# Shaping a nanobody against a bacterial endonuclease

The target is a bacterial endonuclease, or possibly one domain of it.

Target sequence: MIHVYAIKSLNRNYIYVGMTDELERRLDQHQNGYEKTTRPYRPFKLIYTELHQGRKSARAQEKYLKSAAGFNYDCRIQ

Its site combines strand residues, including K45, I47 and Y48, with helical residues, including Y64, A68 and Y73. The binder is a 114-residue nanobody.

Starting sequence: QVQLVESGGGLVQVGGSLRLSCVVSGSVEDILAMGWYRQAPGKRREMVADILFNGRLIYAGSVKGRFTISRDNAKKTSYLQMNNVKPEDTGVYYCRLVAQKSYWGQGTQVTVSS

Folding the sequences together gives this model.
Amino acid sequence: MIHVYAIKSLNRNYIYVGMTDELERRLDQHQNGYEKTTRPYRPFKLIYTELHQGRKSARAQEKYLKSAAGFNYDCRIQ
Amino acid sequence: QVQLVESGGGLVQVGGSLRLSCVVSGSVEDILAMGWYRQAPGKRREMVADILFNGRLIYAGSVKGRFTISRDNAKKTSYLQMNNVKPEDTGVYYCRLVAQKSYWGQGTQVTVSS
Repeated sequence: MIHVYAIKSLNRNYIYVGMTDELERRLDQHQNGYEKTTRPYRPFKLIYTELHQGRKSARAQEKYLKSAAGFNYDCRIQ
Repeated sequence: QVQLVESGGGLVQVGGSLRLSCVVSGSVEDILAMGWYRQAPGKRREMVADILFNGRLIYAGSVKGRFTISRDNAKKTSYLQMNNVKPEDTGVYYCRLVAQKSYWGQGTQVTVSS
């Protein structure tokens, strides 16, 4: 079982999307600064999670959400 | 309780136009995407159009240039403008909201007649 997840910075306009088979440990890594890419944007909240039975479907969902992830989110671009 | 209610479906002639609406009721935080999916009889549900949280628009290749997705944040409503419709656009159209989980509407039937 693979988790697809998204975390949002509490202080910055930044969302990170990932996948993992050990969600709790992976979230701890992000919060504790072990992930270099997300370290500057701590702390985070979990805003999305979905279980997938296989890596192929999890990867497809991760790629879909990553196409919009990152900082500089602007909900006014409607 | 989060609910999605679609409207605007019905019978439309080939080459015609139809506008679908999806109203979101209830409290939802940290919306990641809003979009439209469709399912034809005997086929899998497929993405038609999405608005991602960064404002990026994504369209299925089969509808690009003919369909337009938009939203009104004040009314918590998503729209799908369907122009120049074709018989292969026939199906049940579902609104999707991606937040803590995926939320789905009950669907609205679109039937394209020749």

Numbering is sequential along each chain, without an antibody scheme, and residues below belong to the binder unless marked as the target's. Every structure, gain, loss and tie here is computed rather than measured. Each mutant is built from and compared with the parent sequence, the best design so far.

## CDR2 and the surface around target Y48

Problem: Rate D50M/F53H/N54V for its effect on binding.

Solution: Harmful, the prediction says. In the parent sequence, D50 hydrogen-bonds to target Y64, N54 bonds to the backbone of target A68, and F53 rests against target I15, A68, A69 and Y73. The mutant cannot be placed reliably. Losing polar groups or a hydrophobic ring could matter, but the effects cannot be separated.

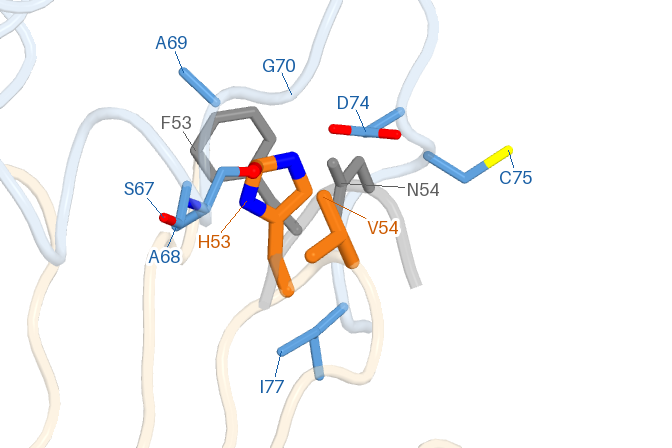
F53H and N54V near target S67, A68 and A69, with old side chains gray, new ones orange and target residues blue. These views use one predicted model apiece and draw its polar contacts as dashes; the text follows the consensus of the predictions, so the two can differ.

Problem: Should I prioritize I51L when choosing binders to make?

Solution: No particular reason; predicted binding is about the same. Neither side chain at this CDR2 position keeps steady contact with the target. Elsewhere, S102 gains a hydrogen bond to target E50 while F53 leaves target A69. The parent sequence stays.

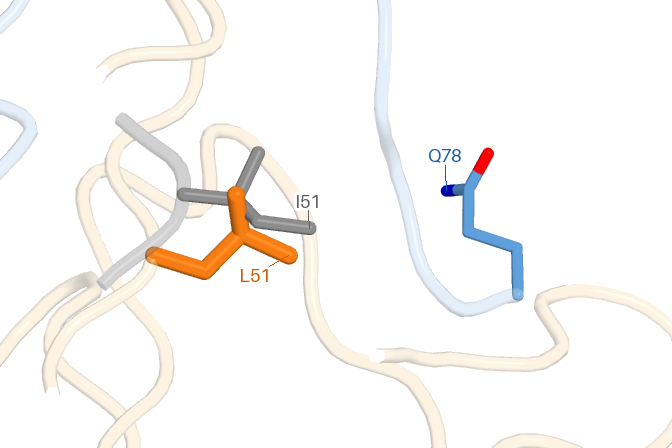
I51L with target Q78.

Problem: Were the binder to carry D50L/R56F/V98T, how would it fare?

Solution: It is predicted to do worse than the parent sequence. Leucine cannot make D50's hydrogen bond to target Y64, and threonine brings a hydroxyl to where V98, in CDR3, meets target Y48. R56 only grazes target S67. Without a dependable model of this complex, the cause remains open.

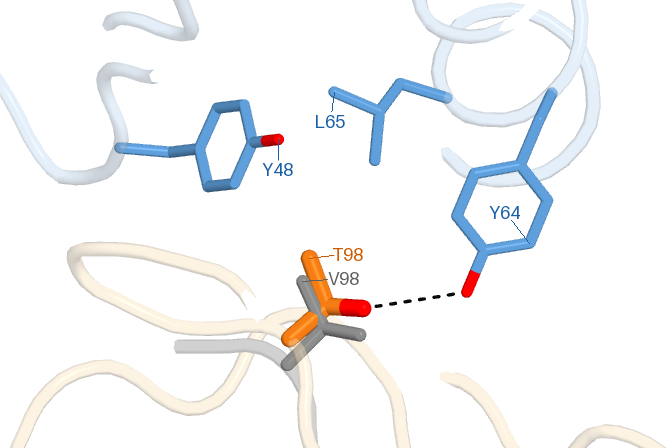
V98T with target Y48, Y64 and L65.

Problem: My colleague expects V98A to bind more poorly than the parent sequence. Do you agree?

Solution: Yes, the prediction supports your colleague. Alanine lacks the branches with which valine reaches target Y48, and no reliable binding arrangement emerges. This contact seems to need hydrophobic bulk.

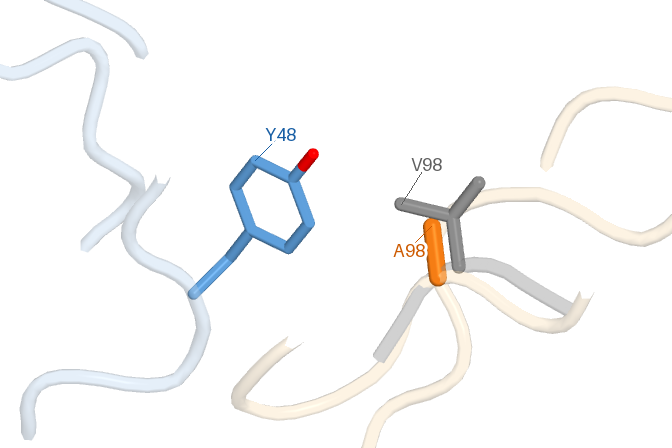
V98A with target Y48.

Problem: How do you rate L32V?

Solution: Most likely harmful, as computed. L32, in CDR1, also lies against target Y48. The mutant's placement is uncertain, but the shorter valine plausibly leaves this space underfilled.

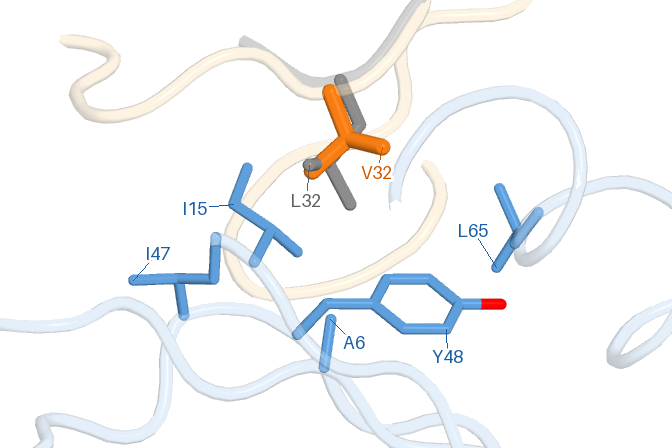
L32V with target I47, Y48 and L65.

## CDR1, CDR3 and the target strands

Problem: Does D30F deserve priority?

Solution: Yes; predicted binding rises greatly. D30, in CDR1, forms salt bridges with target K8 and K45 and touches target I47. Phenylalanine gives up the bridges but lies against all three. Lysines have long hydrocarbon stems, so this patch may suit a ring better than a countercharge. Hydrogen bonds also appear from R96 to target Q61 and from S102 to target E50. D30F is carried forward.

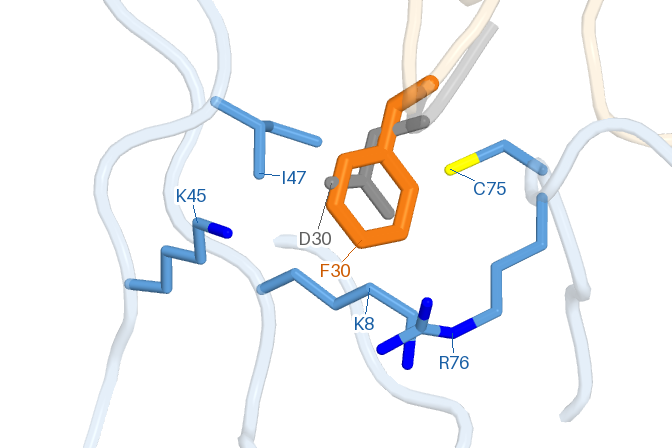
D30F with target K8, K45 and I47.

Problem: How would a binder carrying I58T/K101N fare?

Solution: Better than the parent sequence, by prediction. I58, in CDR2, brushes target Y64, whereas threonine has no lasting contact. In CDR3, position 101 skims target Y48 and T49 before and after, adding target E50 as asparagine. These faint contacts do not explain the gain. Both mutations are kept.

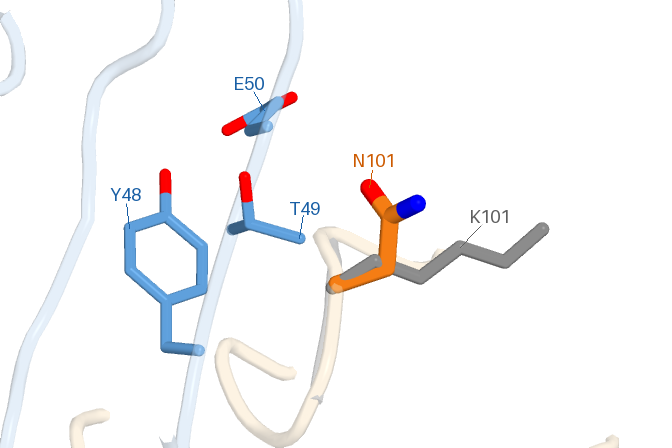
K101N with target Y48, T49 and E50.

Problem: My colleague expects L32F/N101R/S102T to bind more poorly than the parent sequence. Is that so?

Solution: No, it is predicted to bind more strongly. L32 touches target Y48 and L65, and F32 adds target A6, I47 and A68, apparently filling a hydrophobic hollow. R101 settles against target E50, which N101 only brushes. T102 keeps serine's hydrogen bond to target E50 and adds one through its backbone.

Elsewhere, E29 gains packing with target K45, F30 reaches target I15, and N54 bonds to the backbone of target S67, while CDR1 loses contacts with target C75 and I77. No single mutation can take the credit, and all three are carried forward.

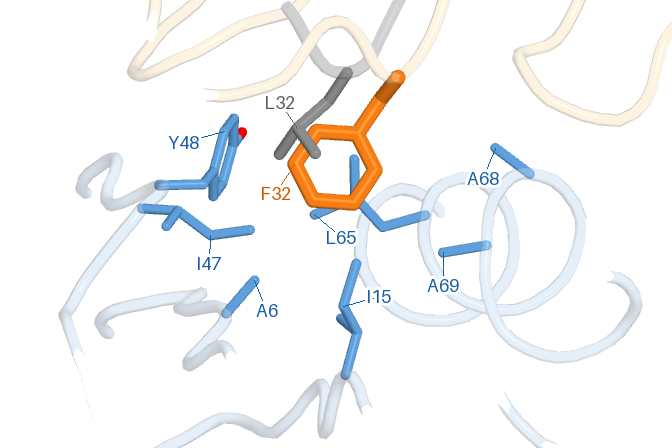
L32F with target A6, I47, Y48, L65 and A68.

## CDR2 beside the target helices

Problem: Rate R56Y for its effect on binding.

Solution: Neutral, according to the prediction. Arginine hardly reaches target S67 and tyrosine finds no stable partner, so this position probably contributes little. The parent sequence keeps R56.

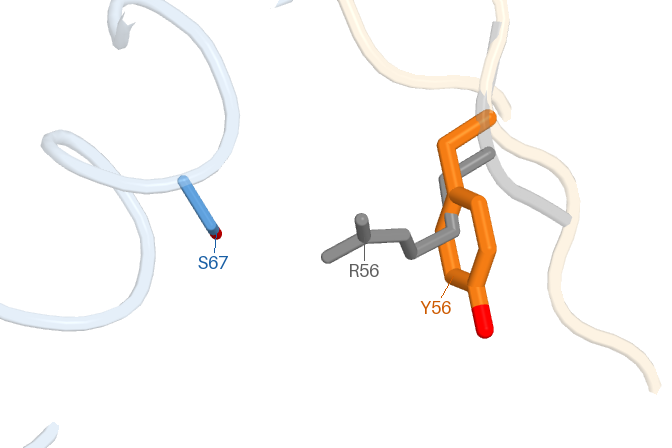
R56Y with target S67.

Problem: Should I prioritize F53W/R56Y?

Solution: No; predicted binding falls. F53 rests on target Y73 in the parent sequence, while the larger tryptophan only skims target A68 and A69. Y56 again makes no steady contact. Since R56Y alone is neutral, F53W is the likelier cause.

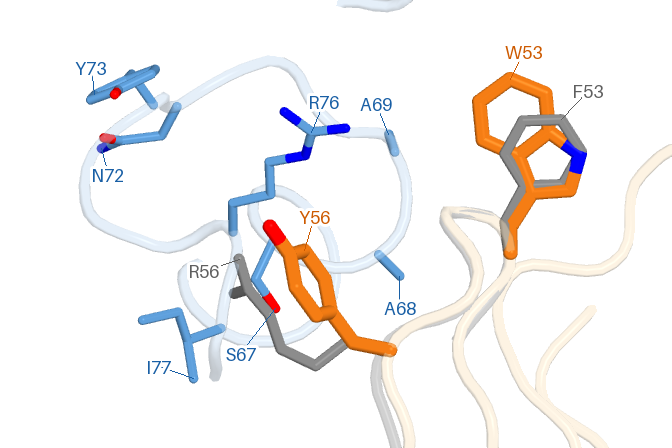
F53W and R56Y with target S67, A68, A69 and Y73.

## The loops around target K45, T49 and Y64

Problem: Were the binder to carry Q100V, how would it compare?

Solution: It is predicted to fare far worse than the parent sequence. Either residue at this CDR3 position forms a hydrogen bond between its own backbone and that of target T49, so the contacts do not explain the loss. Perhaps the branched, nonpolar valine suits the loop poorly.

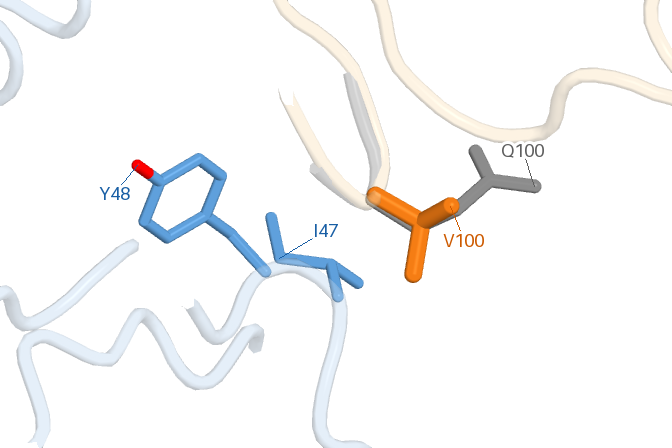
Q100V with target I47 and Y48.

Problem: A colleague expects E29D/F53W/Q100V to bind more poorly than the parent sequence. What is your view?

Solution: The prediction agrees, by a wide margin. D29, in CDR1, keeps the salt bridge to target K45 but loses glutamate's packing there. W53 meets target I15 instead of target Y73, and N54 loses its backbone bond to target A68. V100 retains its bond to target T49, yet Q100V alone already causes a large drop.

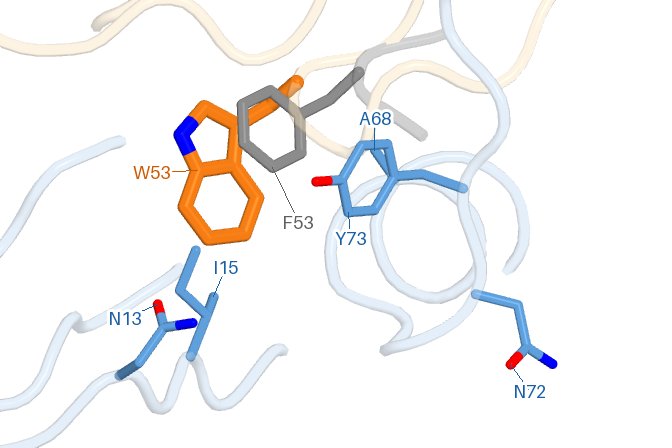
F53W with target I15, A68 and Y73.

Problem: How do you rate E29D/Q100V?

Solution: Very harmful, as computed. The salt bridge to target K45 and backbone bond to target T49 survive, but position 29's packing and N54's backbone bond to target A68 disappear again. Those losses therefore do not require F53W.

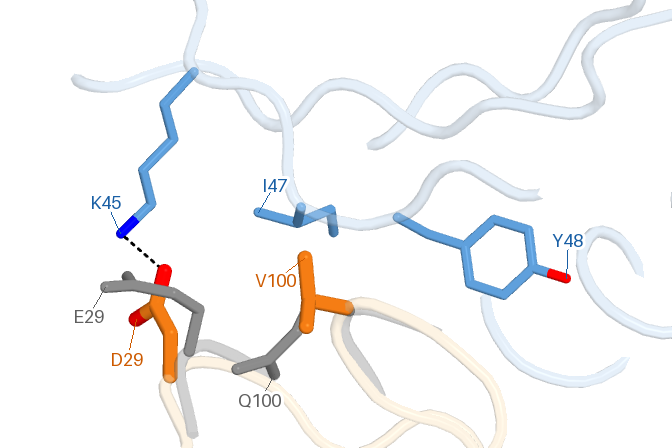
Q100V and E29D with target K45, I47 and Y48.

Problem: Does F53W/Q100V deserve priority?

Solution: No; predicted binding falls sharply. Position 53 trades target Y73 for target I15, while V100 holds its backbone bond to target T49. Also lost are A33's packing with target Y64, R101's with target E50, and N54's backbone bond to target A68. Tryptophan does not rescue Q100V.

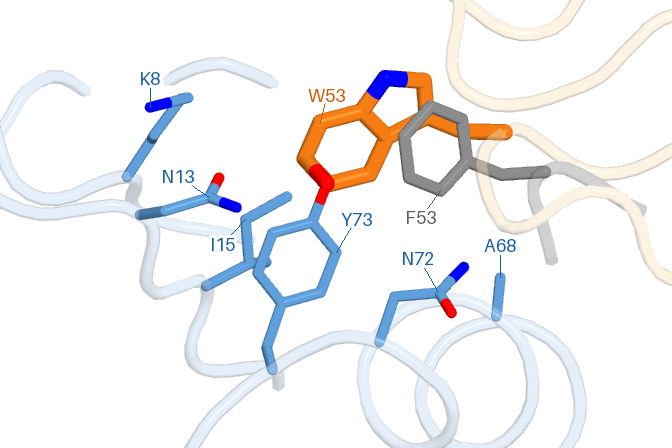
F53W with target K8, I15 and Y73.

Problem: How would a binder carrying D50E/A99Y fare?

Solution: Far worse than the parent sequence, by prediction. Binder E50 preserves the hydrogen bond and packing with target Y64, and Y99, like alanine, only grazes target I47 and Y48. V98 gains contact with target Y64, but E29 and R101 lose their packing, and N54 its backbone bond to target A68. Either larger side chain may nudge the loops out of place.

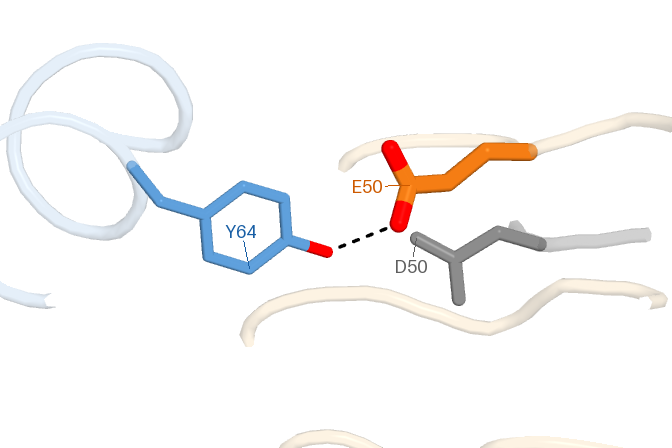
D50E with target Y64.

Problem: My colleague expects weaker binding from E29D/F53W/R56Y than from the parent sequence. Do you agree?

Solution: Yes, computed binding is much weaker. D29 retains only the salt bridge to target K45, W53 leaves target Y73 and just brushes target A68, and Y56 has no steady partner. The drop is larger than for F53W/R56Y, suggesting that glutamate's extra length matters at position 29.

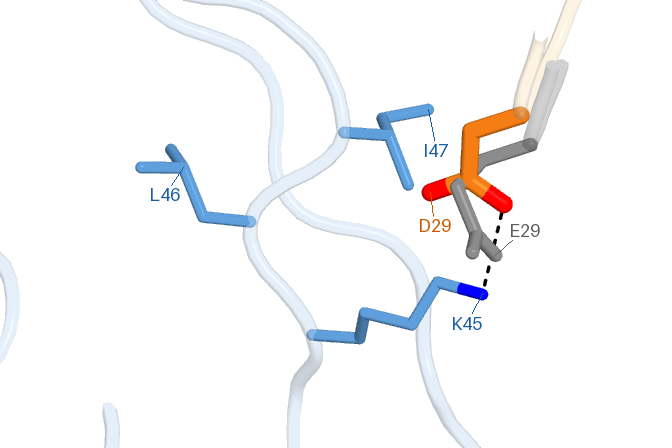
E29D with target K45, L46 and I47.

Problem: Rate E29R/L52G/T102D for its effect on binding.

Solution: Very harmful, the prediction says, and the nanobody shifts on the target. R29 abandons target K45 for a hydrogen bond to the backbone of target T49. Glycine loses L52's packing with target Y64, S67 and A68, merely grazing target N72. D102 moves from target E50 to target Y64.

F53 and V98 find new contacts, but F32 leaves target I47 and Y48, and A33 leaves target Y64. Repulsion between like charges at the old sites of positions 29 and 102 could contribute, as could the missing leucine.

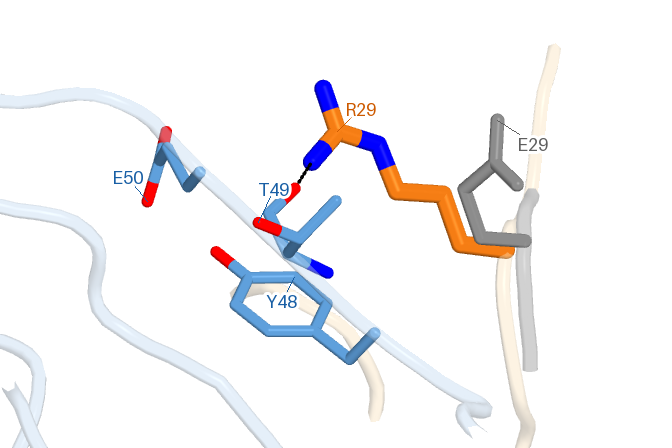
E29R with target Y48, T49 and E50, the old binder laid onto the new pose.

## The whole interface

The best design is the L32F/N101R/S102T mutant, which carries D30F/L32F/I58T/K101R/S102T relative to the start and is predicted to bind far better than the starting nanobody.

Final sequence: QVQLVESGGGLVQVGGSLRLSCVVSGSVEFIFAMGWYRQAPGKRREMVADILFNGRLTYAGSVKGRFTISRDNAKKTSYLQMNNVKPEDTGVYYCRLVAQRTYWGQGTQVTVSS

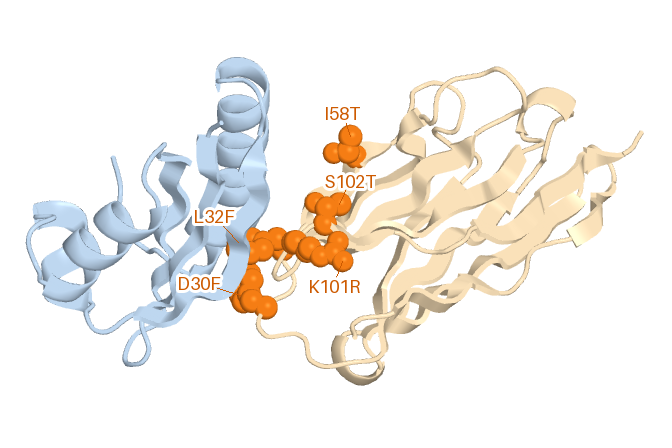
The final complex, with the target pale blue, the binder pale orange and side chains that differ from the start as orange spheres.

The predictions favor aromatic rings in CDR1: F30 against target I15 and I47, and F32 between the target's strand and helix residues. Only F30's benefit is shown by a single mutation. Nearby, V98 supplies hydrophobic bulk against target Y48.

On the helical side, they favor a short hydrogen-bonding D50 at target Y64, a hydrophobic L52, F53 against target Y73, and N54 bonding to the target backbone. Along the strands, the favored side chains are polar: E29 pairs with target K45, Q100 lies along target T49, and R101 and T102 meet target E50.

The predictions argue against shrinking positions 32 or 98, against valine at 100 and, less directly, against tryptophan at 53 and aspartate at 29. Replacing D50, removing L52's side chain and placing like charges beside target K45 or E50 also look risky, though these appear only in combinations.